Biochemist: The target is a VOC domain-containing protein: MSRMLFVNLPVADLPASMAFYAALGFENNPQFTDETAACMVWSEAIYVMLLTHEKWRTFTDRPIPPSHSSEVMLALSHESRDIVDAVNEAAARHGGSADINPRQDLGFMYSRSLADPDGHVWEMMWMDMSAMENS

The starting nanobody, numbered sequentially along its chain, is: EVQLVESGGGLVQPGGSLRLSCAASGRTSSITFNGWFRQAPGKGRELVASINVKNGKKYYPDSVEGRFTISRDNAKRMVYLQMNSLRAEDTAVYYCAAFRFLPPLYFYEYWGQGTQVTVSS

This is the structural model for those sequences.
């Protein structure tokens, strides 16, 4: 079995969160989606599982934090600066927040931060990897 | 250890030109990117030009595109910034930078002391 990452996120409004993640470029897998949970696919190995609060609580007693608190920030790589910008602006149009941290541009690396409707933080980034091909 | 020393800053009228120079010394063979950054009073440091050392690809933000040009002379261990059509908003301390990129997300960074550029009539 190939190695996979599943990121489980508790969400207040499952249909709204599904639309948000679709706008960021995730694809819903309807085979693993119902009224309590939605599978949002980034790649063959990377998935976000959006869980209603009721469903989340079947897995853990740990409290769901308030939307302005974060334990983790998650990062995704993109093919260009333009895509980083487009995804950040899509977040603002679909009930999330753009630019929740200052932008970072070092020339070889570009990143912008966003939050989903429940306050989960994503760092969207691009890096120039071509200088590393000979090392 | 990489050391960077900028020169060429000064006072210039709007519409004028300046060429900044950056002399690099030390173990420069490990550098993967060079850049020029600037910091105006009350603002954060911002990128104005970068160059990929391996393939020569250059990047400029919209605010300077078409007016500034980064270049390198590898034999002389020099990095340059040609600044044309200067405007008052280009007034800042300009810094030369060098980066050794360590995938996936880490890098070492080296900075010069900065050189003042003032655009004023």
């Amino acid at each position: 079995m190939s190695r996979m990452l599943f990121v489980n996120l508790p969400v207040a409004d499952l249909p709204a969160s599904m639309a948000f993640y679709a706008a960021l470029g995730f694809e819903n897998n309807p085979q693993f989606t119902d009224e309590t949970a939605a599978c949002m696919v980034w790649s063959e190995a990377i998935y976000v599982m959006l869980l209603t609060h009721e469903k989340w609580r079947t897995f853990t007693d740990r409290p769901i934090p308030p939307s302005h608190s974060s334990e983790v920030m998650l990062a995704l790589s993109h093919e260009s600066r333009d895509i980083v910008d487009a995804v950040n602006e899509a977040a603002a149009r679909h009930g999330g927040s753009a630019d929740i941290n200052p932008r970072q541009d070092l020339g070889f690396m570009y990143s912008r931060s966003l939050a989903d409707p429940d306050g989960h933080v994503w760092e969207m980034m691009w890096m120039d990897m071509s200088a590393m091909e000979n090392s | 250890e990489v050391q960077l020393v900028e020169s060429g800053g000064g006072l210039v009228q709007p519409g004028g030109s300046l060429r900044l120079s950056c002399a690099a010394s030390g173990r420069t063979s490990s550098i993967t990117f060079n850049g020029w950054f600037r910091q105006a009073p009350g603002k954060g440091r911002e990128l104005v030009a970068s160059i990929n050392v391996k393939n020569g690809k250059k990047y400029y933000p919209d605010s300077v595109e078409g007016r500034f040009t980064i270049s390198r002379d590898n034999a002389k261990r020099m990095v340059y910034l040609q600044m044309n059509s200067l405007r008052a908003e280009d007034t800042a301390v300009y810094y030369c930078a060098a980066f050794r990129f360590l995938p996936p997300l880490y890098f070492y960074e080296y900075w010069g002391q900065g050189t003042q550029v003032t655009v004023s009539s």

Structural biologist: All structures and outcomes here come from computation, not from experiment.

Biochemist: What do the binder substitutions F33M and P103W do?

Structural biologist: Predicted binding is about the same, so the parent sequence stays. In CDR1, Met33 keeps target Phe108 but trades Asp128 and Ala131 for Leu106. In CDR3, Trp103 loses proline's contact with target Met132. Binder Lys57 gains a salt bridge to target Asp128 while binder Asn52 loses its hydrogen bonds, so the changes may cancel.

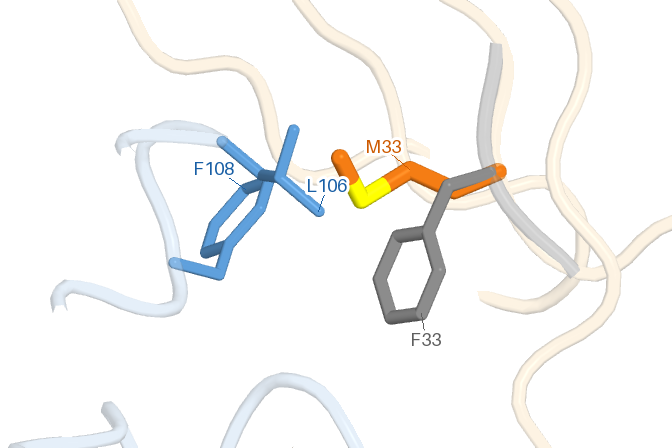
F33M near target Leu106 and Phe108, with the old binder overlaid on the new pose, the old side chain gray, the new orange and target residues blue. These views use one predicted model apiece and draw its polar contacts as dashes; the text follows the consensus of the predictions, so the two can differ.

Biochemist: And K54R, in CDR2?

Structural biologist: It is predicted to be tolerated, without gain, and is not kept. Lysine only grazes target Ala131 and Asn134, while arginine, with the same charge, rests against Ala131.

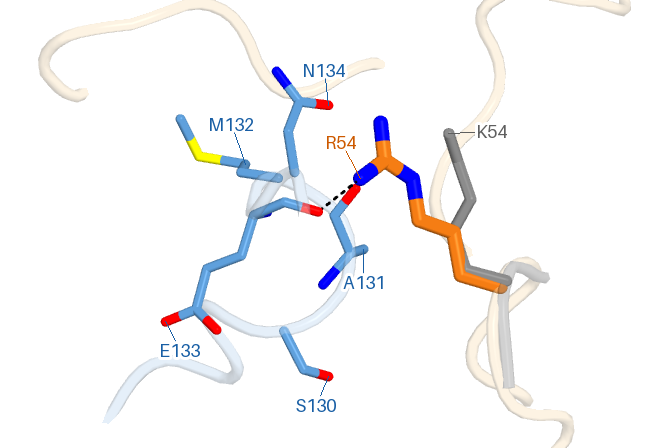
K54R beside target residues Ser130 through Asn134.

Biochemist: What about S50A with N52W?

Structural biologist: Predicted affinity falls. In the parent sequence, Asn52 hydrogen-bonds to target Asp128 and Ser130, and binder Ser50 brushes target Gly107. This candidate cannot be placed reliably, so I can only infer that tryptophan crowds a polar spot.

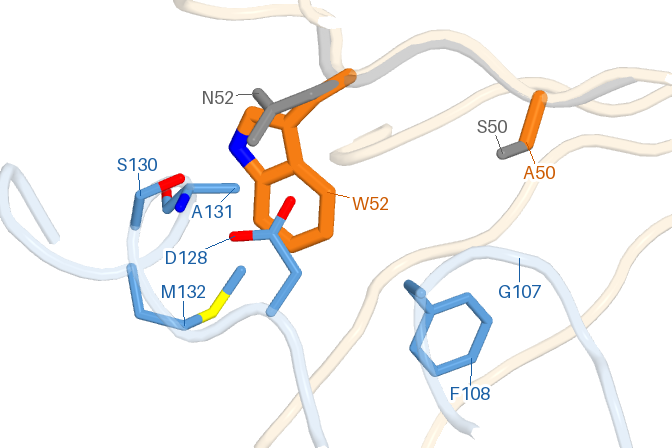
N52W and S50A overlaid on the earlier pose, near target Gly107, Asp128 and Ser130.

Biochemist: How does N52F fare with K54M?

Structural biologist: Predicted binding is weaker, with no dependable pose. Phenylalanine cannot make asparagine's hydrogen bonds to target Asp128 and Ser130, but methionine also removes a charge, so either could contribute.

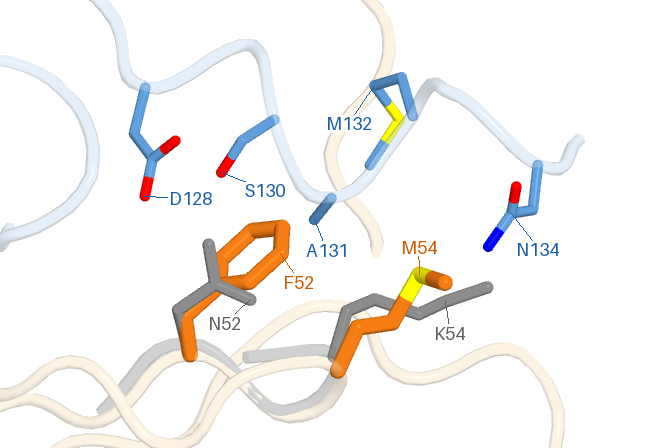
N52F and K54M overlaid on the earlier pose, near target Asp128, Ser130 and Asn134.

Biochemist: What happens with F101L, in CDR3?

Structural biologist: Predicted affinity rises, and this candidate becomes the parent sequence. Leucine touches the same target residues as phenylalanine: Phe108, Met127 and Met132. A smaller side chain may fit that greasy patch more easily, but the contacts alone don't explain the gain.

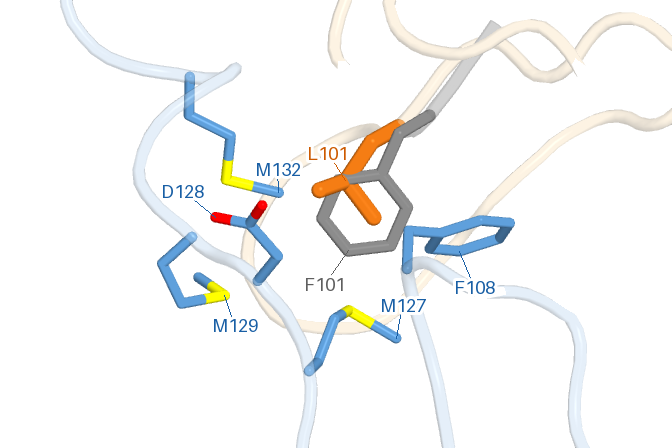
F101L among target Phe108, Met127 and Met132.

Biochemist: On that background, what about N55H and F99T?

Structural biologist: Predicted binding is much weaker, and the binder's placement is uncertain. The substitutions replace Asn55, which hydrogen-bonds to target Ser130, and Phe99, which lies against target Leu106 and Phe108. Threonine probably covers that hydrophobic pair poorly, though its effect isn't isolated.

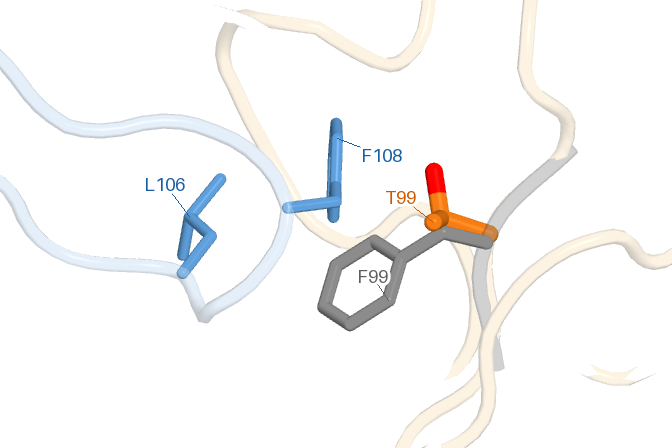
F99T overlaid on the earlier pose, beside target Leu106 and Phe108.

Biochemist: And F99G with L105N?

Structural biologist: They are predicted to be severely damaging, and no reliable complex emerges. Glycine removes the ring facing target Leu106 and Phe108, while asparagine puts a polar amide where leucine meets target Met125 and Met127. Both plausibly cost hydrophobic packing.

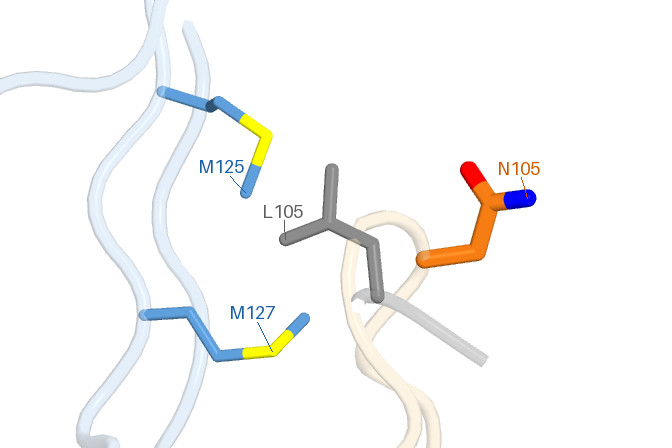
L105N overlaid on the earlier pose, beside target Met125 and Met127.

Biochemist: What does Y59E do in CDR2?

Structural biologist: It is predicted to weaken binding. Tyrosine both leans on target Arg81 and hydrogen-bonds to it. Glutamate, despite its complementary charge, finds no lasting contact, perhaps because it is shorter. Binder Asn55 also loses its bond to target Ser130.

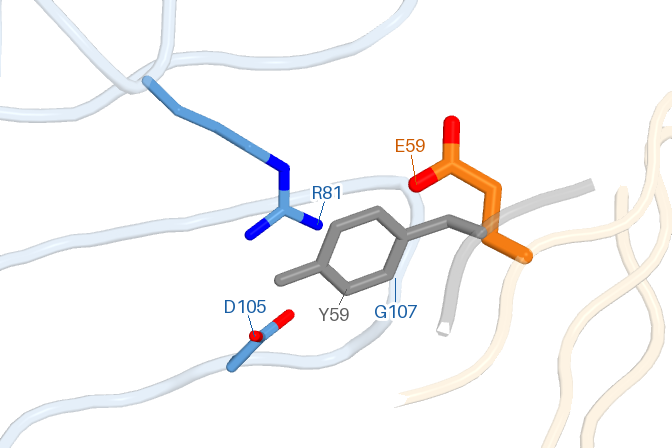
Y59E near target Arg81, Asp105 and Gly107.

Biochemist: How about L102I?

Structural biologist: Predicted affinity is essentially unchanged, and the parent sequence stands. This CDR3 leucine only skims target Met132, and isoleucine makes no stable contact, so little seems at stake.

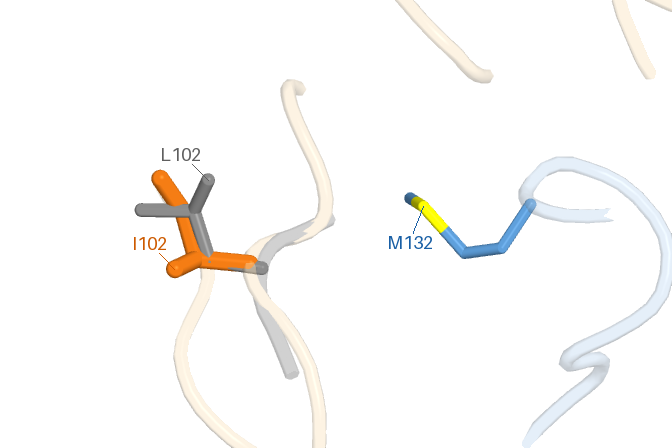
L102I near target Met132.

Biochemist: What comes of N55L with Y59W?

Structural biologist: Predicted affinity falls sharply. Leucine cannot reproduce asparagine's side-chain hydrogen bonding to target Ser130, and tryptophan may not fit against target Arg81 as tyrosine does. Without a trustworthy pose, both explanations are tentative.

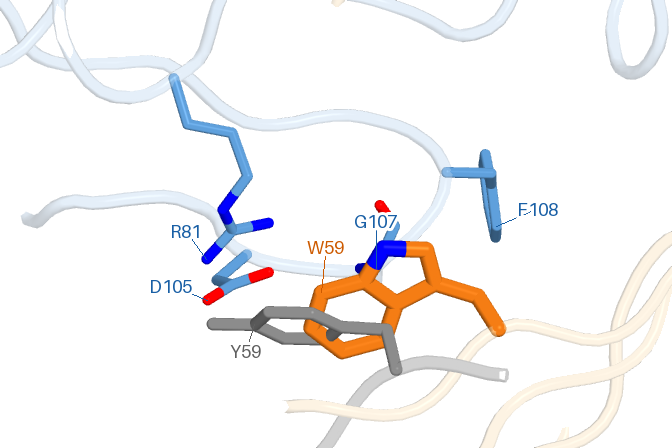
Y59W near target Arg81, Gly107 and Phe108.

Biochemist: And N52S together with K54R?

Structural biologist: The pair is predicted to strengthen binding, and both enter the parent sequence. Ser52 exchanges asparagine's bonds to target Asp128 and Ser130 for one to the Ala131 backbone. Arg54 bonds to target Met132 and Ser135, where lysine bonds to Ala131 and Glu133. Binder Ser50 also gains a bond to the backbone of target Leu106. Since K54R alone is neutral, the smaller serine may be what lets CDR2 resettle.

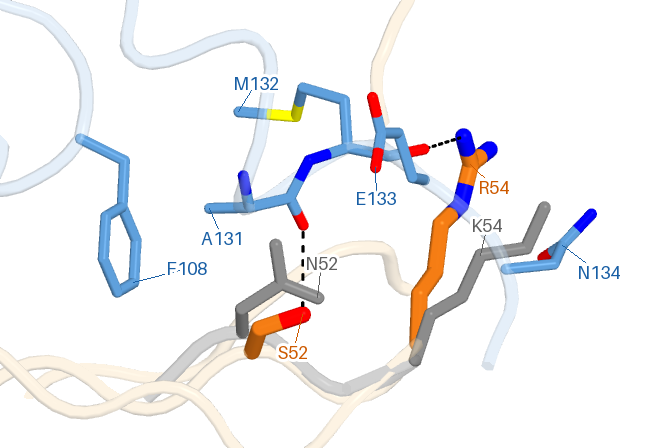
K54R and N52S near target Ala131, Met132 and Glu133, with the old binder overlaid on the new pose.

Biochemist: What about N55F and K57F?

Structural biologist: Predicted binding is far weaker, with no well-defined pose. In the parent sequence, Asn55 bonds to the target backbone at Ser130 and Glu133. Binder Lys57 forms a salt bridge with target Asp128 and a hydrogen bond to Ser130. Phenyl rings can supply none of these.

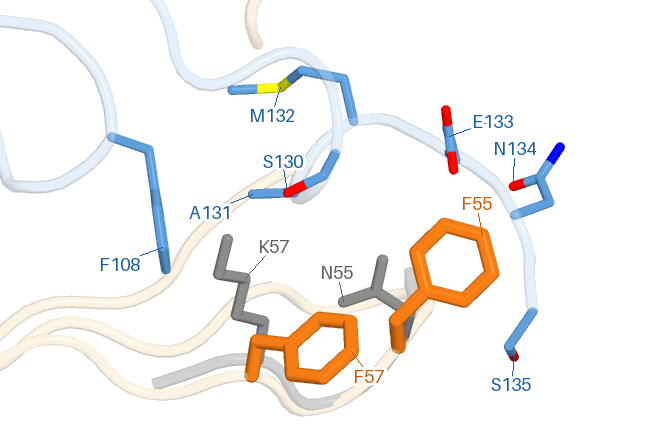
N55F and K57F overlaid on the earlier pose, near target Phe108, Ser130 and Glu133.

Biochemist: And K57F alone?

Structural biologist: That too is predicted to be severely damaging. Phenylalanine still touches target Ala131 but loses Phe108, the Asp128 salt bridge and the Ser130 bond. Lysine probably suits this site because it offers both a hydrocarbon stem and a charged tip.

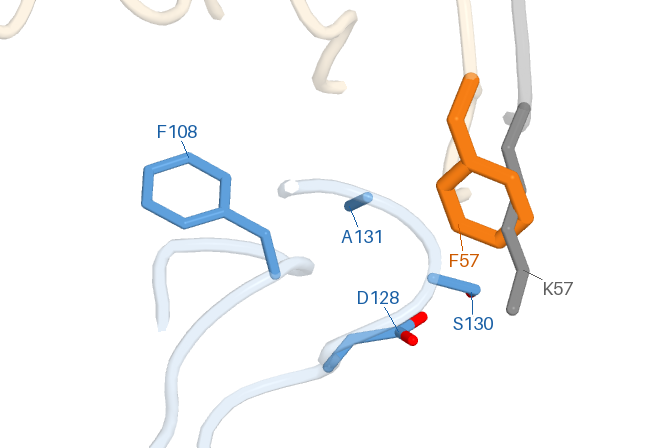
K57F among target Phe108, Asp128, Ser130 and Ala131.

Biochemist: Back in CDR3, what do P103A and L105F do?

Structural biologist: They are predicted to be advantageous, and both are carried forward. Leu105 reaches only target Met125, whereas Phe105 spans Ser77, Met125, Trp126 and Met127. Binder Tyr106 joins in against target Met125. Position 103 makes no persistent contact either way, so the larger ring is the likelier cause, although removing proline could alter the loop.

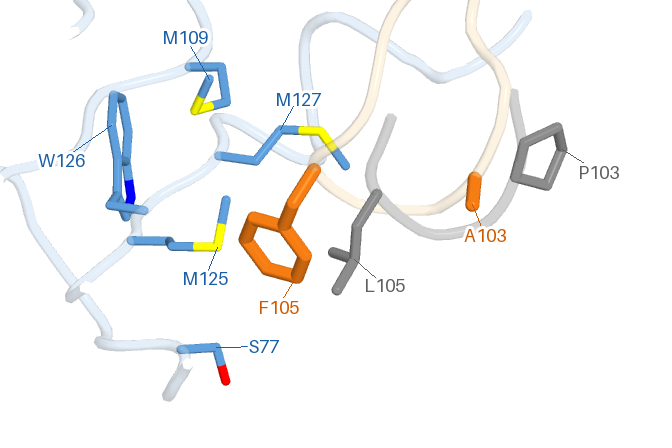
L105F and P103A with target Ser77, Met125, Trp126 and Met127.

Biochemist: How does the candidate with S52Y and F105L fare?

Structural biologist: Predicted affinity falls steeply. Leu105 touches target Met109 and Met125 but gives up Ser77, Trp126 and Met127. Tyr52 keeps the bond to target Ala131, yet binder Arg54 and Asn55 lose contacts with target Ser135, suggesting that bulk displaces CDR2. Both substitutions may contribute.

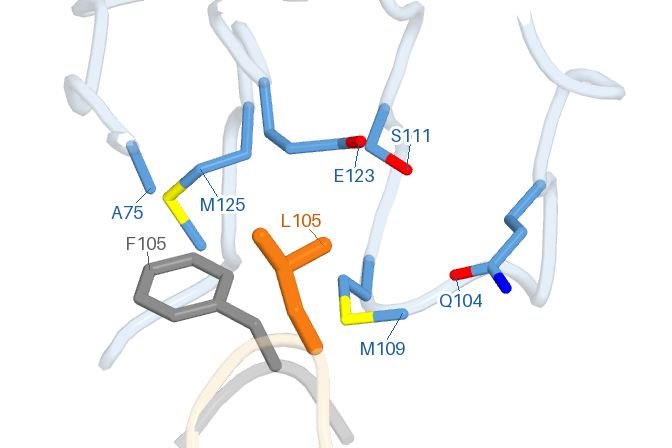
F105L near target Met109 and Met125, with the old binder overlaid on the new pose.

Biochemist: What about the reversal R54K?

Structural biologist: Predicted binding holds about level, so the parent sequence keeps Arg54. Lysine still rests on target Met132 but lacks the hydrogen bonds to Met132 and Ser135, which suggests that they add little.

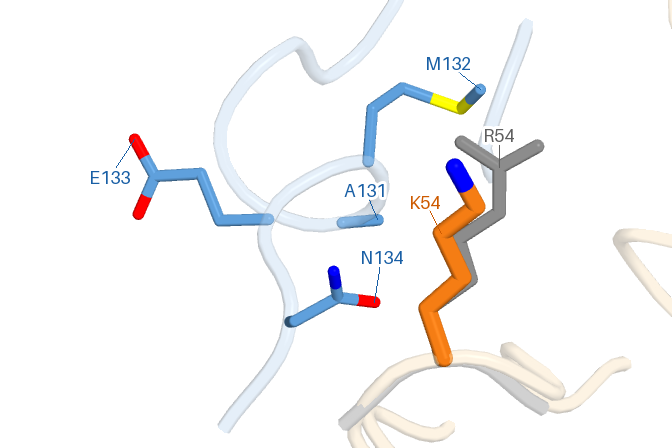
R54K beside target residues Ala131 through Asn134.

Biochemist: And S52V?

Structural biologist: This substitution is predicted to weaken binding. Valine contacts target Phe108 and Ala131 but has no hydroxyl for the Ala131 backbone. Binder Phe33 also loses target Met132, and binder Arg54 its bonds to target Ser135. Position 52 appears to prefer something small and polar.

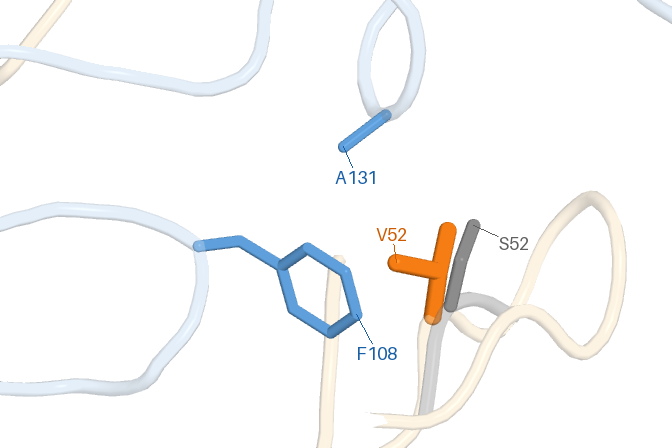
S52V beside target Phe108 and Ala131.

Biochemist: What happens with F99A and F107H?

Structural biologist: Predicted binding is much weaker. Ala99 no longer reaches target Leu106. His107 leaves the target's Met109, Met127 and Met132, and only brushes Gln104 and Leu106. Binder Phe37, Leu47 and Ser50 all lose their hold on target Leu106, and new contacts elsewhere apparently don't compensate. The two effects can't be separated.

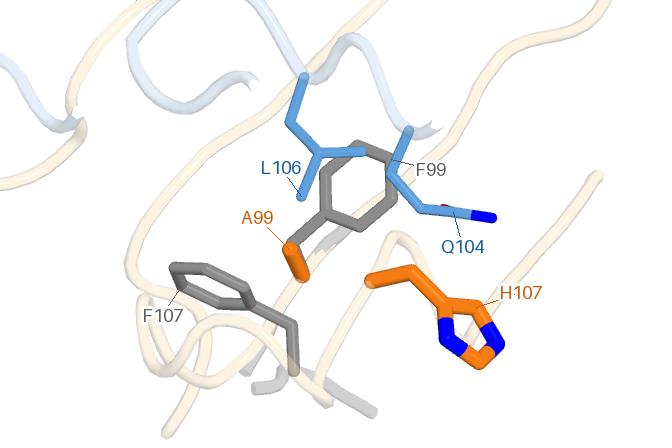
F107H and F99A near target Gln104 and Leu106, with the old binder overlaid on the new pose.

Biochemist: Which candidate is best overall?

Structural biologist: The one carrying N52S, K54R, F101L, P103A and L105F, whose predicted binding is far stronger than the starting nanobody's, with a confidently modelled interface: EVQLVESGGGLVQPGGSLRLSCAASGRTSSITFNGWFRQAPGKGRELVASISVRNGKKYYPDSVEGRFTISRDNAKRMVYLQMNSLRAEDTAVYYCAAFRLLAPFYFYEYWGQGTQVTVSS

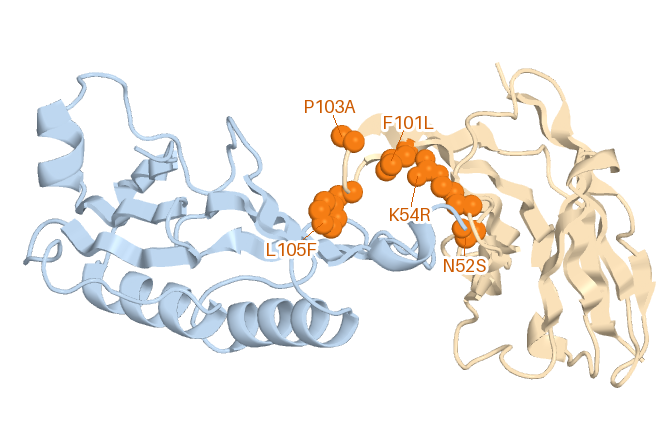
The final complex, with the target pale blue, the binder pale orange and side chains that differ from the start as orange spheres.

Biochemist: So what does this target want from a binder?

Structural biologist: The predictions favor hydrophobic cover for two patches. Binder Phe33, Phe99 and the framework residues Phe37 and Leu47 gather around target Leu106. Binder Phe105, Tyr106 and Phe107 cover a surface rich in target methionines: Met109, Met125, Met127 and Met132. Leucine is favored over phenylalanine at binder position 101, for unclear reasons.

In CDR2 they favor specific polar groups: a small Ser52 for the backbone of target Ala131, Asn55 for the backbone of target Ser130 and Glu133, Lys57 for target Asp128, and Tyr59 for target Arg81. Binder positions 54 and 102 tolerate conservative substitutions.

They argue against hydrophobic or bulky residues at binder position 52, phenylalanine at 57 and glutamate at 59. Replacing Asn55, or putting smaller or polar residues at 99, 105 and 107, also looks unfavorable, though that evidence comes only from paired substitutions.